The target is a DUF19 domain-containing protein from Candidatus Atelocyanobacterium thalassa.

Target sequence: MILLKHKFNLLKVCIGSLIINLYIIPLNIYTNAQNSWNQYSVCINQLKKFEIEGEDAATACSDALIPKELSKCVSIIGNTTQINGNDSLRACFQVRRPVDLGNCVANIYQIFPSQTYINTNLDINKTNSLTLLDSCRSSLNPKLYSECVIATIKEVENITHIKAMSICLTAENMF

Starting binder sequence: MKRTKEEYKEAYRANYERFAENSGPEEAEKYAANTAFAILLELLPGGDEESFKELVEGYYEAYKEFKKSQ

The two are predicted to dock like this:
């Protein structure tokens, strides 16, 4: 009798553990799949990571042509710069191809340390980042614009990133 | 915008992955590192010590994980 009771208790523990694991696994998979497929939830959650209020995020995502691309634009800019989420969101919302805007900002921003220029004025550094965002937003083709700026910095000796950005934006206006 | 070590680590990873997709893995390491340095230069003039520490620690942890995966 004691040996039979021991076997049944061990079996109950093993079965209970298996049942709990089976319950947990399907619930987690279902929840994750549903969140992955809801483009508005993805958009809103991404925007909230960058200090955008939930109601503002929901409004922006509901008005976006492709909500996932809007939030990706904000994420690219927020991961690469110190530009606040609301400024990034405003710029990303104003363009037809938000991911191209985000890539333009990220691709140009990474060349800033290639100069021996160290700016100790915080306001000037913020202005440089906001000027970059505005230049990419104003460009007719942000992808080609960023390629022009990078090539100009590489091939023209002693040019600043600000001057290269100005040259490349002016060149777009010639056509 | 203040960020934690974990947020800077994830930002570095996201930047690396985006540059790797667009430019290949060798350029991605360089560009992600340059991006982290550009953020540091924005923080220096008036940055608090905690934000600087969080960036450096987050970047170092991401770098170690990429080296292990190679």
């Amino acid at each position: 009798m004691i040996l039979l009771k021991h076997k049944f208790n061990l079996l109950k523990v093993c079965i209970g553990s298996l049942i709990i694991n089976l319950y947990i696994i399907p619930l987690n998979i279902y929840t994750n799949a549903q969140n992955s497929w809801n483009q508005y939830s993805v958009c809103i959650n991404q925007l909230k990571k960058f200090e955008i209020e939930g109601e503002d995020a929901a409004t922006a995502c509901s008005d976006a042509l492709i909500p996932k691309e809007l939030s990706k634009c904000v994420s690219i800019i927020g991961n690469t710069t110190q530009i606040n989420g609301n400024d990034s969101l405003r710029a990303c919302f104003q363009v037809r191809r938000p991911v191209d805007l985000g890539n333009c900002v990220a691709n140009i921003y990474q060349i800033f340390p290639s100069q021996t220029y160290i700016n100790t004025n915080l306001d000037i550094n913020k202005t440089n980042s906001l000027t970059l965002l505005d230049s990419c937003r104003s460009s007719l083709n942000p992808k080609l614009y960023s390629e022009c700026v990078i090539a100009t910095i590489k091939e023209v000796e002693n040019i600043t990133h600000i001057k290269a950005m100005s040259i490349c934006l002016t060149a777009e206006n010639m056509f | 915008m203040k960020r934690t070590k974990e947020e800077y680590k994830e930002a570095y990873r996201a930047n690396y992955e985006r540059f790797a997709e667009n430019s290949g893995p060798e350029e991605a390491e360089k560009y992600a590192a340059n991006t982290a340095f550009a953020i540091l230069l924005e923080l220096l003039p008036g940055g608090d010590e905690e934000s600087f520490k969080e960036l450096v620690e987050g970047y170092y942890e991401a770098y170690k994980e990429f080296k292990k995966s190679q």

All structures and outcomes here are computed predictions, not laboratory measurements.

What happens on changing the binder's glutamate 42 to asparagine? Glu42, in the second helix, packs against target Gln82, Tyr109 and Asn125 and hydrogen-bonds to Tyr109 and Ser129.

Result: The edit is predicted to diminish binding sharply, and the starting design stays. No reliable complex emerges. A neutral amide may be a poor substitute for a carboxylate in accepting hydrogen bonds from the target's hydroxyl groups.

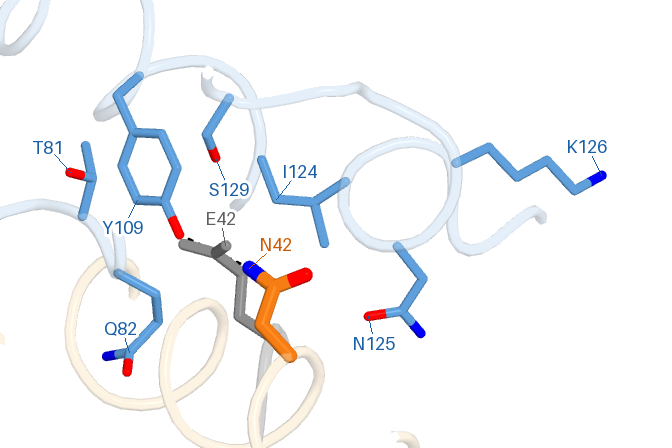
Glutamate 42 to asparagine near target Gln82, Tyr109 and Ser129, with the old side chain gray, the new one orange and target residues blue. Throughout, dashed lines are the polar contacts of just the one model drawn; the text follows the consensus of the predictions, so the two can differ.

What about isoleucine 39 to methionine? This second-helix binder residue rests against target Thr80, Gln82 and Tyr109, and its backbone hydrogen-bonds to Tyr109.

Result: The calculation favors this variant, which becomes the best design so far. Met39 keeps those contacts except Gln82, which now hydrogen-bonds to binder Arg3, while binder Met1 loses target Glu51. A flexible, unbranched side chain may fit here more easily.

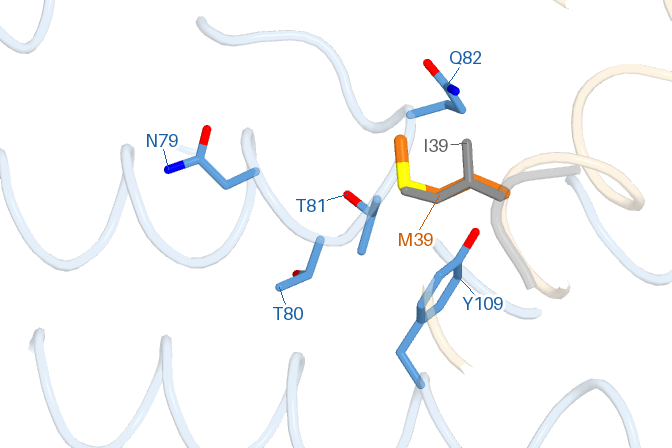
Isoleucine 39 to methionine beside target Thr80, Gln82 and Tyr109.

How does alanine 38 to leucine fare? The binder's Ala38 lies against target Tyr109 and Pro113, with a backbone hydrogen bond to Tyr109.

Result: This variant is expected to be a much weaker binder and is dropped. The model cannot place it with confidence. Leucine is probably too bulky where the helix runs so close to the target.

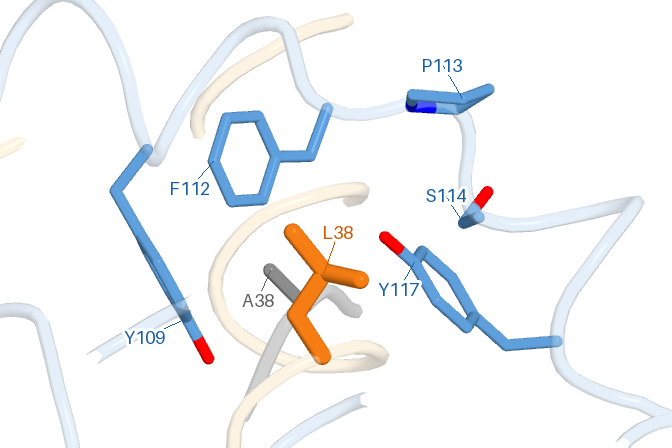
Alanine 38 to leucine near target Tyr109, Phe112 and Pro113.

What follows from asparagine 15 to aspartate, phenylalanine 37 to methionine, leucine 55 to valine and tyrosine 59 to tryptophan? Binder Asn15, in the first helix, packs on target Asn79 and hydrogen-bonds to its backbone, and Phe37 rests on target Pro113. In the binder's third helix, Leu55 grazes target Gln82 and Tyr59 makes no lasting contact.

Result: The set is strongly disfavored by the calculation and discarded, with no dependable binding arrangement. Aspartate lacks asparagine's hydrogen-bond donor, which might matter, but the edits cannot be judged separately.

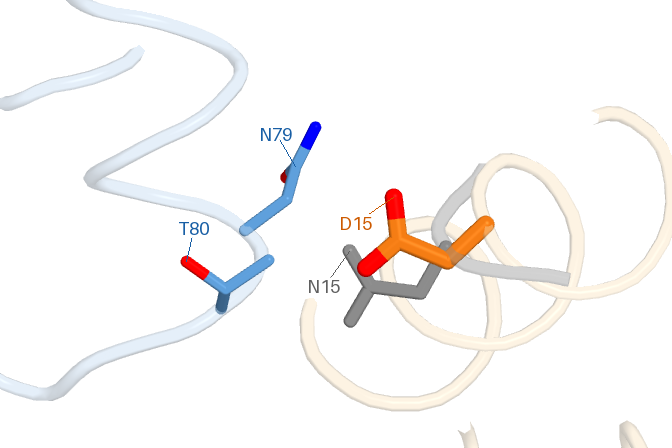
Asparagine 15 to aspartate near target Asn79 and Thr80, overlaid on the earlier pose.

What if the binder takes alanine 11 to isoleucine, threonine 35 to aspartate, methionine 39 to leucine and valine 56 to aspartate? Ala11 touches target Asn79, Thr35 and Met39 both meet target Thr80 and Tyr109, and Val56 has no regular target partner.

Result: Predicted binding falls steeply, so none of these edits is kept. The variant's position is uncertain. Putting charge into a packed spot such as position 35 could be costly, though any of the edits may contribute.

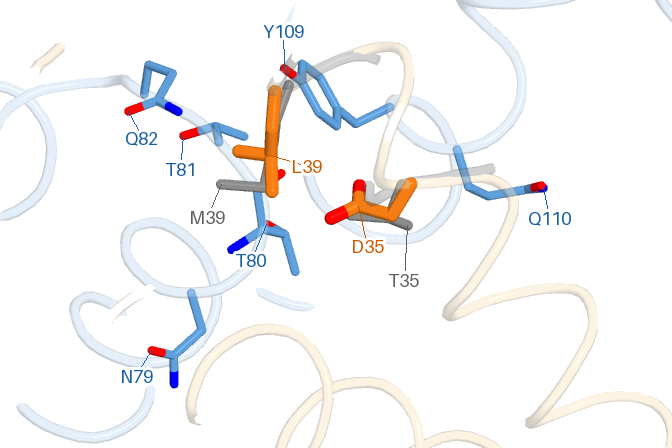
Methionine 39 to leucine and threonine 35 to aspartate near target Thr80 and Tyr109, overlaid on the earlier pose.

How does the binder respond to asparagine 22 to threonine with glutamate 42 to aspartate? Asn22, in the first helix, only brushes target Asn103. Glu42 packs on target Gln82 and Tyr109 and hydrogen-bonds to Tyr109 and Ser129.

Result: The pair is predicted to boost binding, and both edits enter the best design so far. Asp42 preserves glutamate's contacts, while Thr22 lightly touches target Asn103 and Asn107. Binder Met1 regains target Glu51 and Phe19 gains Ala106, though Met39 loses its packing on Tyr109. Neither edit can claim the gain alone, but comparison with Asn42 suggests that charge matters more than length there.

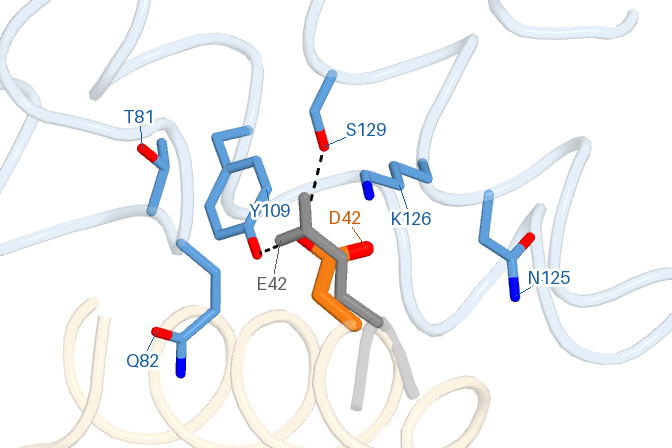
Glutamate 42 to aspartate beside target Gln82, Tyr109 and Ser129.

What comes of lysine 2 to leucine, arginine 18 to leucine, asparagine 34 to serine and methionine 39 to valine? Binder Lys2, in the opening loop, skims target Glu51. Arg18 packs on target Ile76 and hydrogen-bonds to Asn103 and Asn107. Asn34 packs against and hydrogen-bonds to target Gln110, while Met39 contacts Thr80 and, through its backbone, Tyr109.

Result: The calculation strongly disfavors the combination, which is set aside. It yields no trustworthy complex. Several polar contacts are disturbed together, so the cause is unresolved.

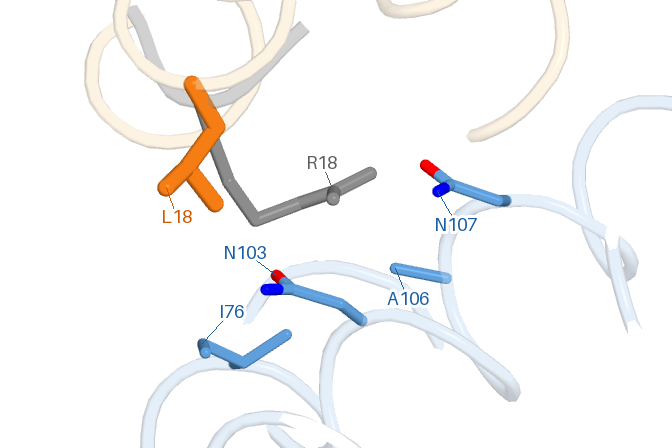
Arginine 18 to leucine near target Ile76, Asn103 and Asn107, overlaid on the earlier pose.

What does arginine 18 to leucine do alone? From the binder's first helix, Arg18 lies along target Ile76 and reaches Asn103 and Asn107.

Result: A far weaker binder is expected, and Arg18 stays. Again the placement is unreliable. Leucine cannot make arginine's hydrogen bonds, and in this sequence nothing appears to compensate.

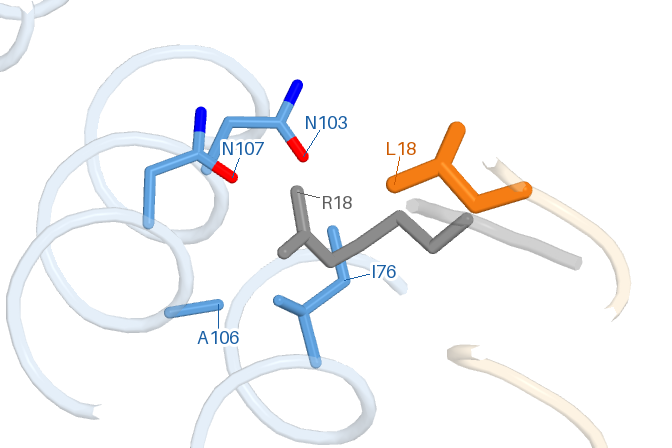
Arginine 18 to leucine by target Ile76, Ala106 and Asn107, overlaid on the earlier pose.

And arginine 18 to glutamate with phenylalanine 19 to tyrosine? Binder Arg18 bonds to the target asparagines just mentioned, and Phe19 packs on target Ala106 and Gln110.

Result: These edits are predicted to diminish binding greatly and are not retained. No convincing complex forms in the model. Glutamate reverses the charge and tyrosine adds a hydroxyl to a packed ring, and either could be responsible.

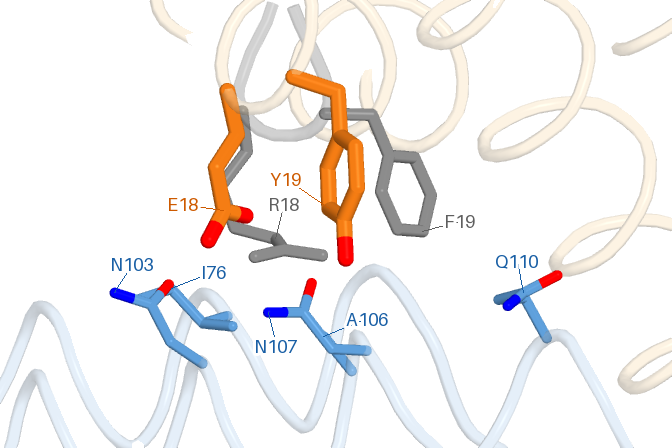
Arginine 18 to glutamate and phenylalanine 19 to tyrosine near target Asn103, Asn107 and Gln110, overlaid on the earlier pose.

What is the effect of arginine 3 to methionine, arginine 18 to alanine, phenylalanine 19 to tyrosine and phenylalanine 37 to tyrosine? Binder Arg3 hydrogen-bonds to target Gln82 and the backbones of Gly78 and Thr81. Arg18 meets target Ile76, Asn103 and Asn107, Phe19 meets Ala106 and Gln110, and Phe37 meets Pro113.

Result: The variant is heavily disfavored by the calculation and goes no further. Its docking is uncertain. Losing both arginines' hydrogen bonds is a plausible cause, though the tyrosines may share the blame.

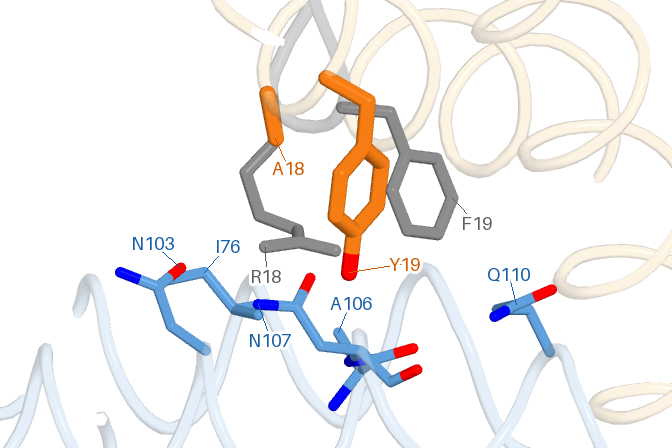
Arginine 18 to alanine and phenylalanine 19 to tyrosine near target Ile76, Ala106 and Gln110, overlaid on the earlier pose.

How about alanine 11 to valine with phenylalanine 37 to glutamate? These binder residues rest on target Asn79 and Pro113, respectively.

Result: This is expected to be a much weaker binder, and both edits are dropped. The model finds no firm placement. Glutamate may be a poor partner for proline's nonpolar ring, or valine may crowd Asn79.

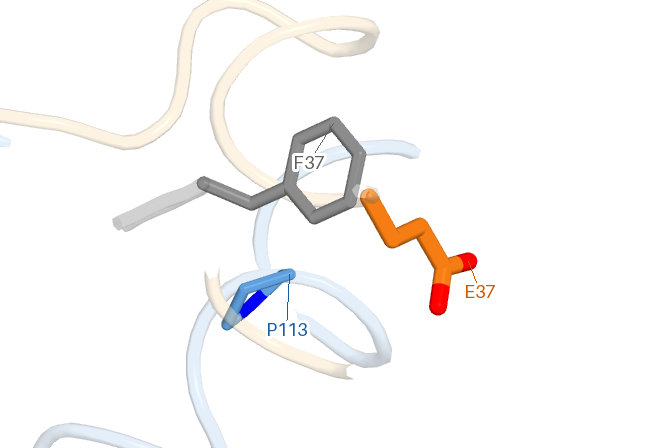
Phenylalanine 37 to glutamate near target Pro113, overlaid on the earlier pose.

What does lysine 2 to leucine do by itself? The binder's Lys2 makes only glancing contact with target Glu51.

Result: The edit is predicted to diminish binding markedly, so Lys2 remains. Leu2 still just grazes Glu51, while binder Met1, Asn15 and Phe19 lose their packing on target Glu51, Thr80 and Ala106, respectively. The local contacts do not explain so large an effect.

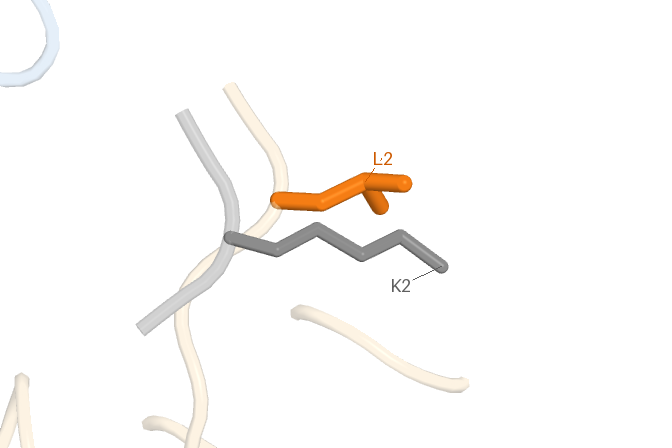
Lysine 2 to leucine, with no target residue near enough to be drawn.

What happens with asparagine 15 to phenylalanine, threonine 35 to aspartate, methionine 39 to phenylalanine and aspartate 42 to serine? Binder Asn15 contacts target Asn79 and Thr80, and Thr35 and Met39 engage target Thr80 and Tyr109. Asp42 packs on target Gln82 and Tyr109 and hydrogen-bonds to Tyr109 and Ser129.

Result: The calculation strongly disfavors this variant, leaving the best design so far unchanged. No credible complex results. Added bulk and relocated charge are both suspects.

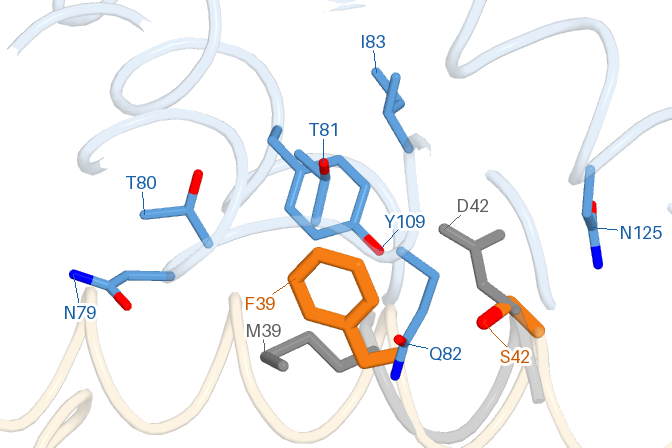
Methionine 39 to phenylalanine and aspartate 42 to serine near target Thr80, Gln82 and Tyr109, overlaid on the earlier pose.

What about phenylalanine 37 to leucine alone? The binder's aromatic ring lies against target Pro113.

Result: Much weaker binding is expected, and Phe37 is kept. Leu37 still touches Pro113, but binder Phe19 loses target Ala106 and binder Pro45 loses target Leu122. A flat ring probably seats against proline better, helping to steady the whole binder.

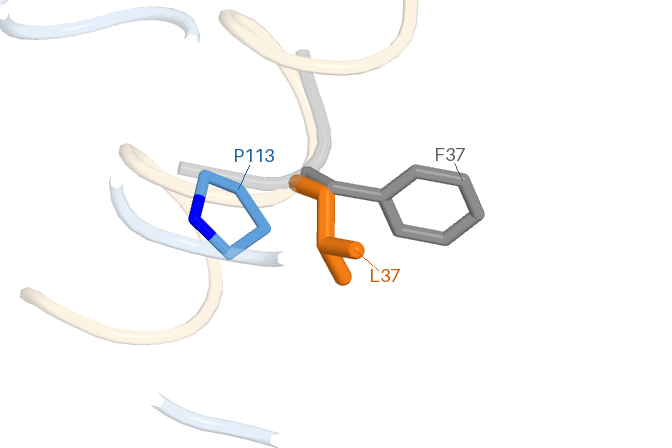
Phenylalanine 37 to leucine beside target Pro113.

How does alanine 11 to phenylalanine fare? The small Ala11, in the binder's first helix, packs on target Asn79.

Result: This edit is predicted to diminish binding substantially and is dropped. Phe11 keeps Asn79 and reaches target Phe50, but binder Arg18 loses its hydrogen bond to target Asn107. The extra bulk may shift the helix, so a new contact need not be a gain.

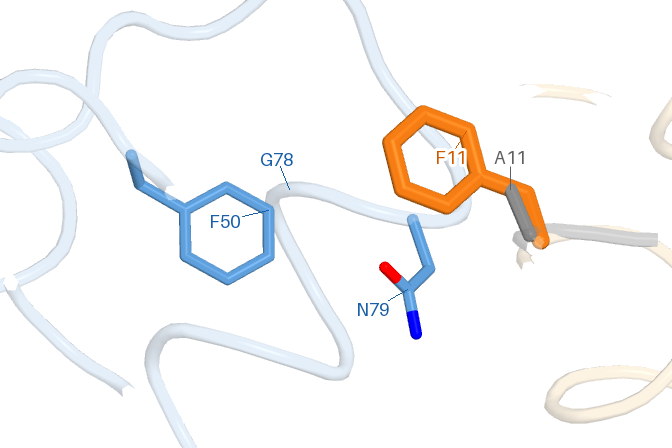
Alanine 11 to phenylalanine near target Phe50, Gly78 and Asn79.

What follows from lysine 2 to leucine, arginine 18 to leucine, threonine 35 to serine and proline 45 to alanine? Binder Lys2 brushes target Glu51, and Arg18 contacts target Ile76, Asn103 and Asn107. Thr35 packs on target Thr80 and Tyr109, and Pro45 on Leu122.

Result: This variant is expected to be a stronger binder and becomes the best design so far. Leu2 packs on target Phe50, Leu18 keeps only Ile76, Ser35 hydrogen-bonds to Thr80's backbone, and Ala45 keeps Leu122. Binder Arg3 trades its bond to target Gly78 for a salt bridge with Glu51, Met39 regains packing on Gln82 and Tyr109, and Met1 loses Phe50 and Glu51. Each leucine edit was strongly disfavored alone, so context matters. The smaller residues at 35 and 45 may let the binder settle differently, but no variant isolates them.

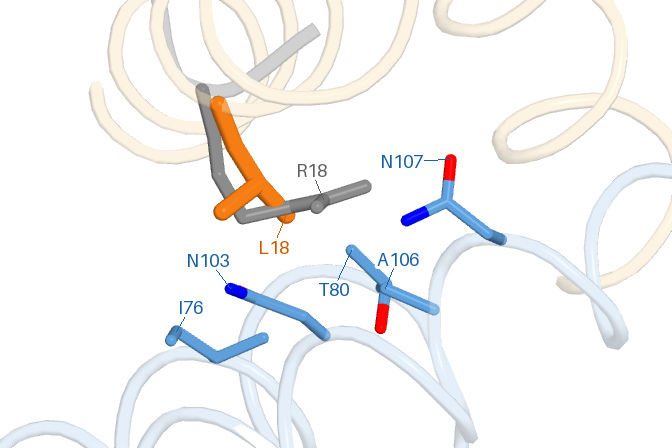
Arginine 18 to leucine near target Ile76, Asn103 and Asn107.

What does aspartate 42 to alanine do? Binder Asp42 now packs on target Gln82 and Asn125 and hydrogen-bonds to Tyr109.

Result: The edit is strongly disfavored by the calculation, and Asp42 stays. The complex can no longer be modelled with confidence. As with asparagine, losing the carboxylate is the likely cause.

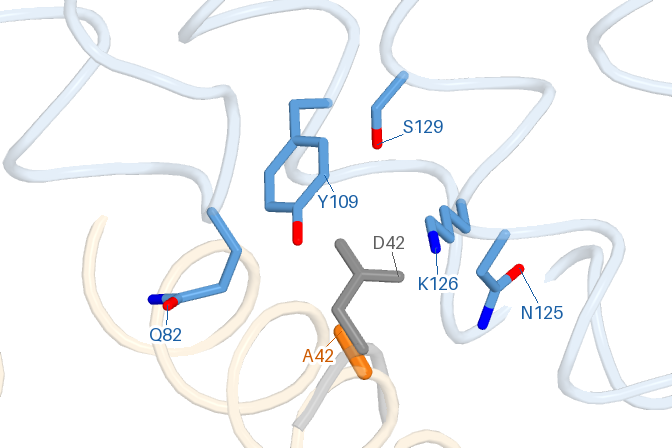
Aspartate 42 to alanine near target Gln82, Tyr109 and Asn125, overlaid on the earlier pose.

The best design overall carries Leu2, Leu18, Thr22, Ser35, Met39, Asp42 and Ala45. It is expected to be a much stronger binder than the start, with a confidently modelled interface.

Final binder sequence: MLRTKEEYKEAYRANYELFAETSGPEEAEKYAANSAFAMLLDLLAGGDEESFKELVEGYYEAYKEFKKSQ

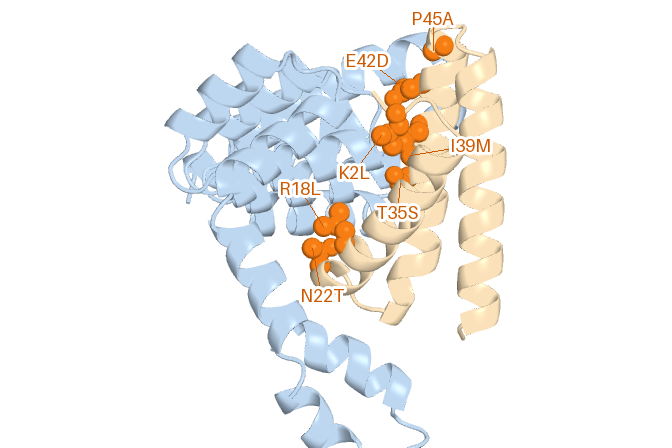
The whole final complex, with the target pale blue, the binder pale orange and side chains that differ from the start as orange spheres.

For this target, the predictions favor a second binder helix fitted closely around target Tyr109, with a small Ala38, a flexible Met39 and an acidic residue at 42. They favor aromatic Phe37 against target Pro113 and small Ala11 against Asn79. The final model also has hydrogen bonds from binder Asn15 and Ser35 to the backbones of target Asn79 and Thr80, from Asn34 to Gln110, and from Thr22 and Ser23 to Asn107, along with Arg3's salt bridge to Glu51, though these were not tested singly. The predictions disfavor bulk at binder positions 11 and 38, a neutral residue at 42 and loss of the ring at 37. Leucines at 2 and 18, facing target Phe50 and Ile76, are favored only in combination with Ser35 and Ala45.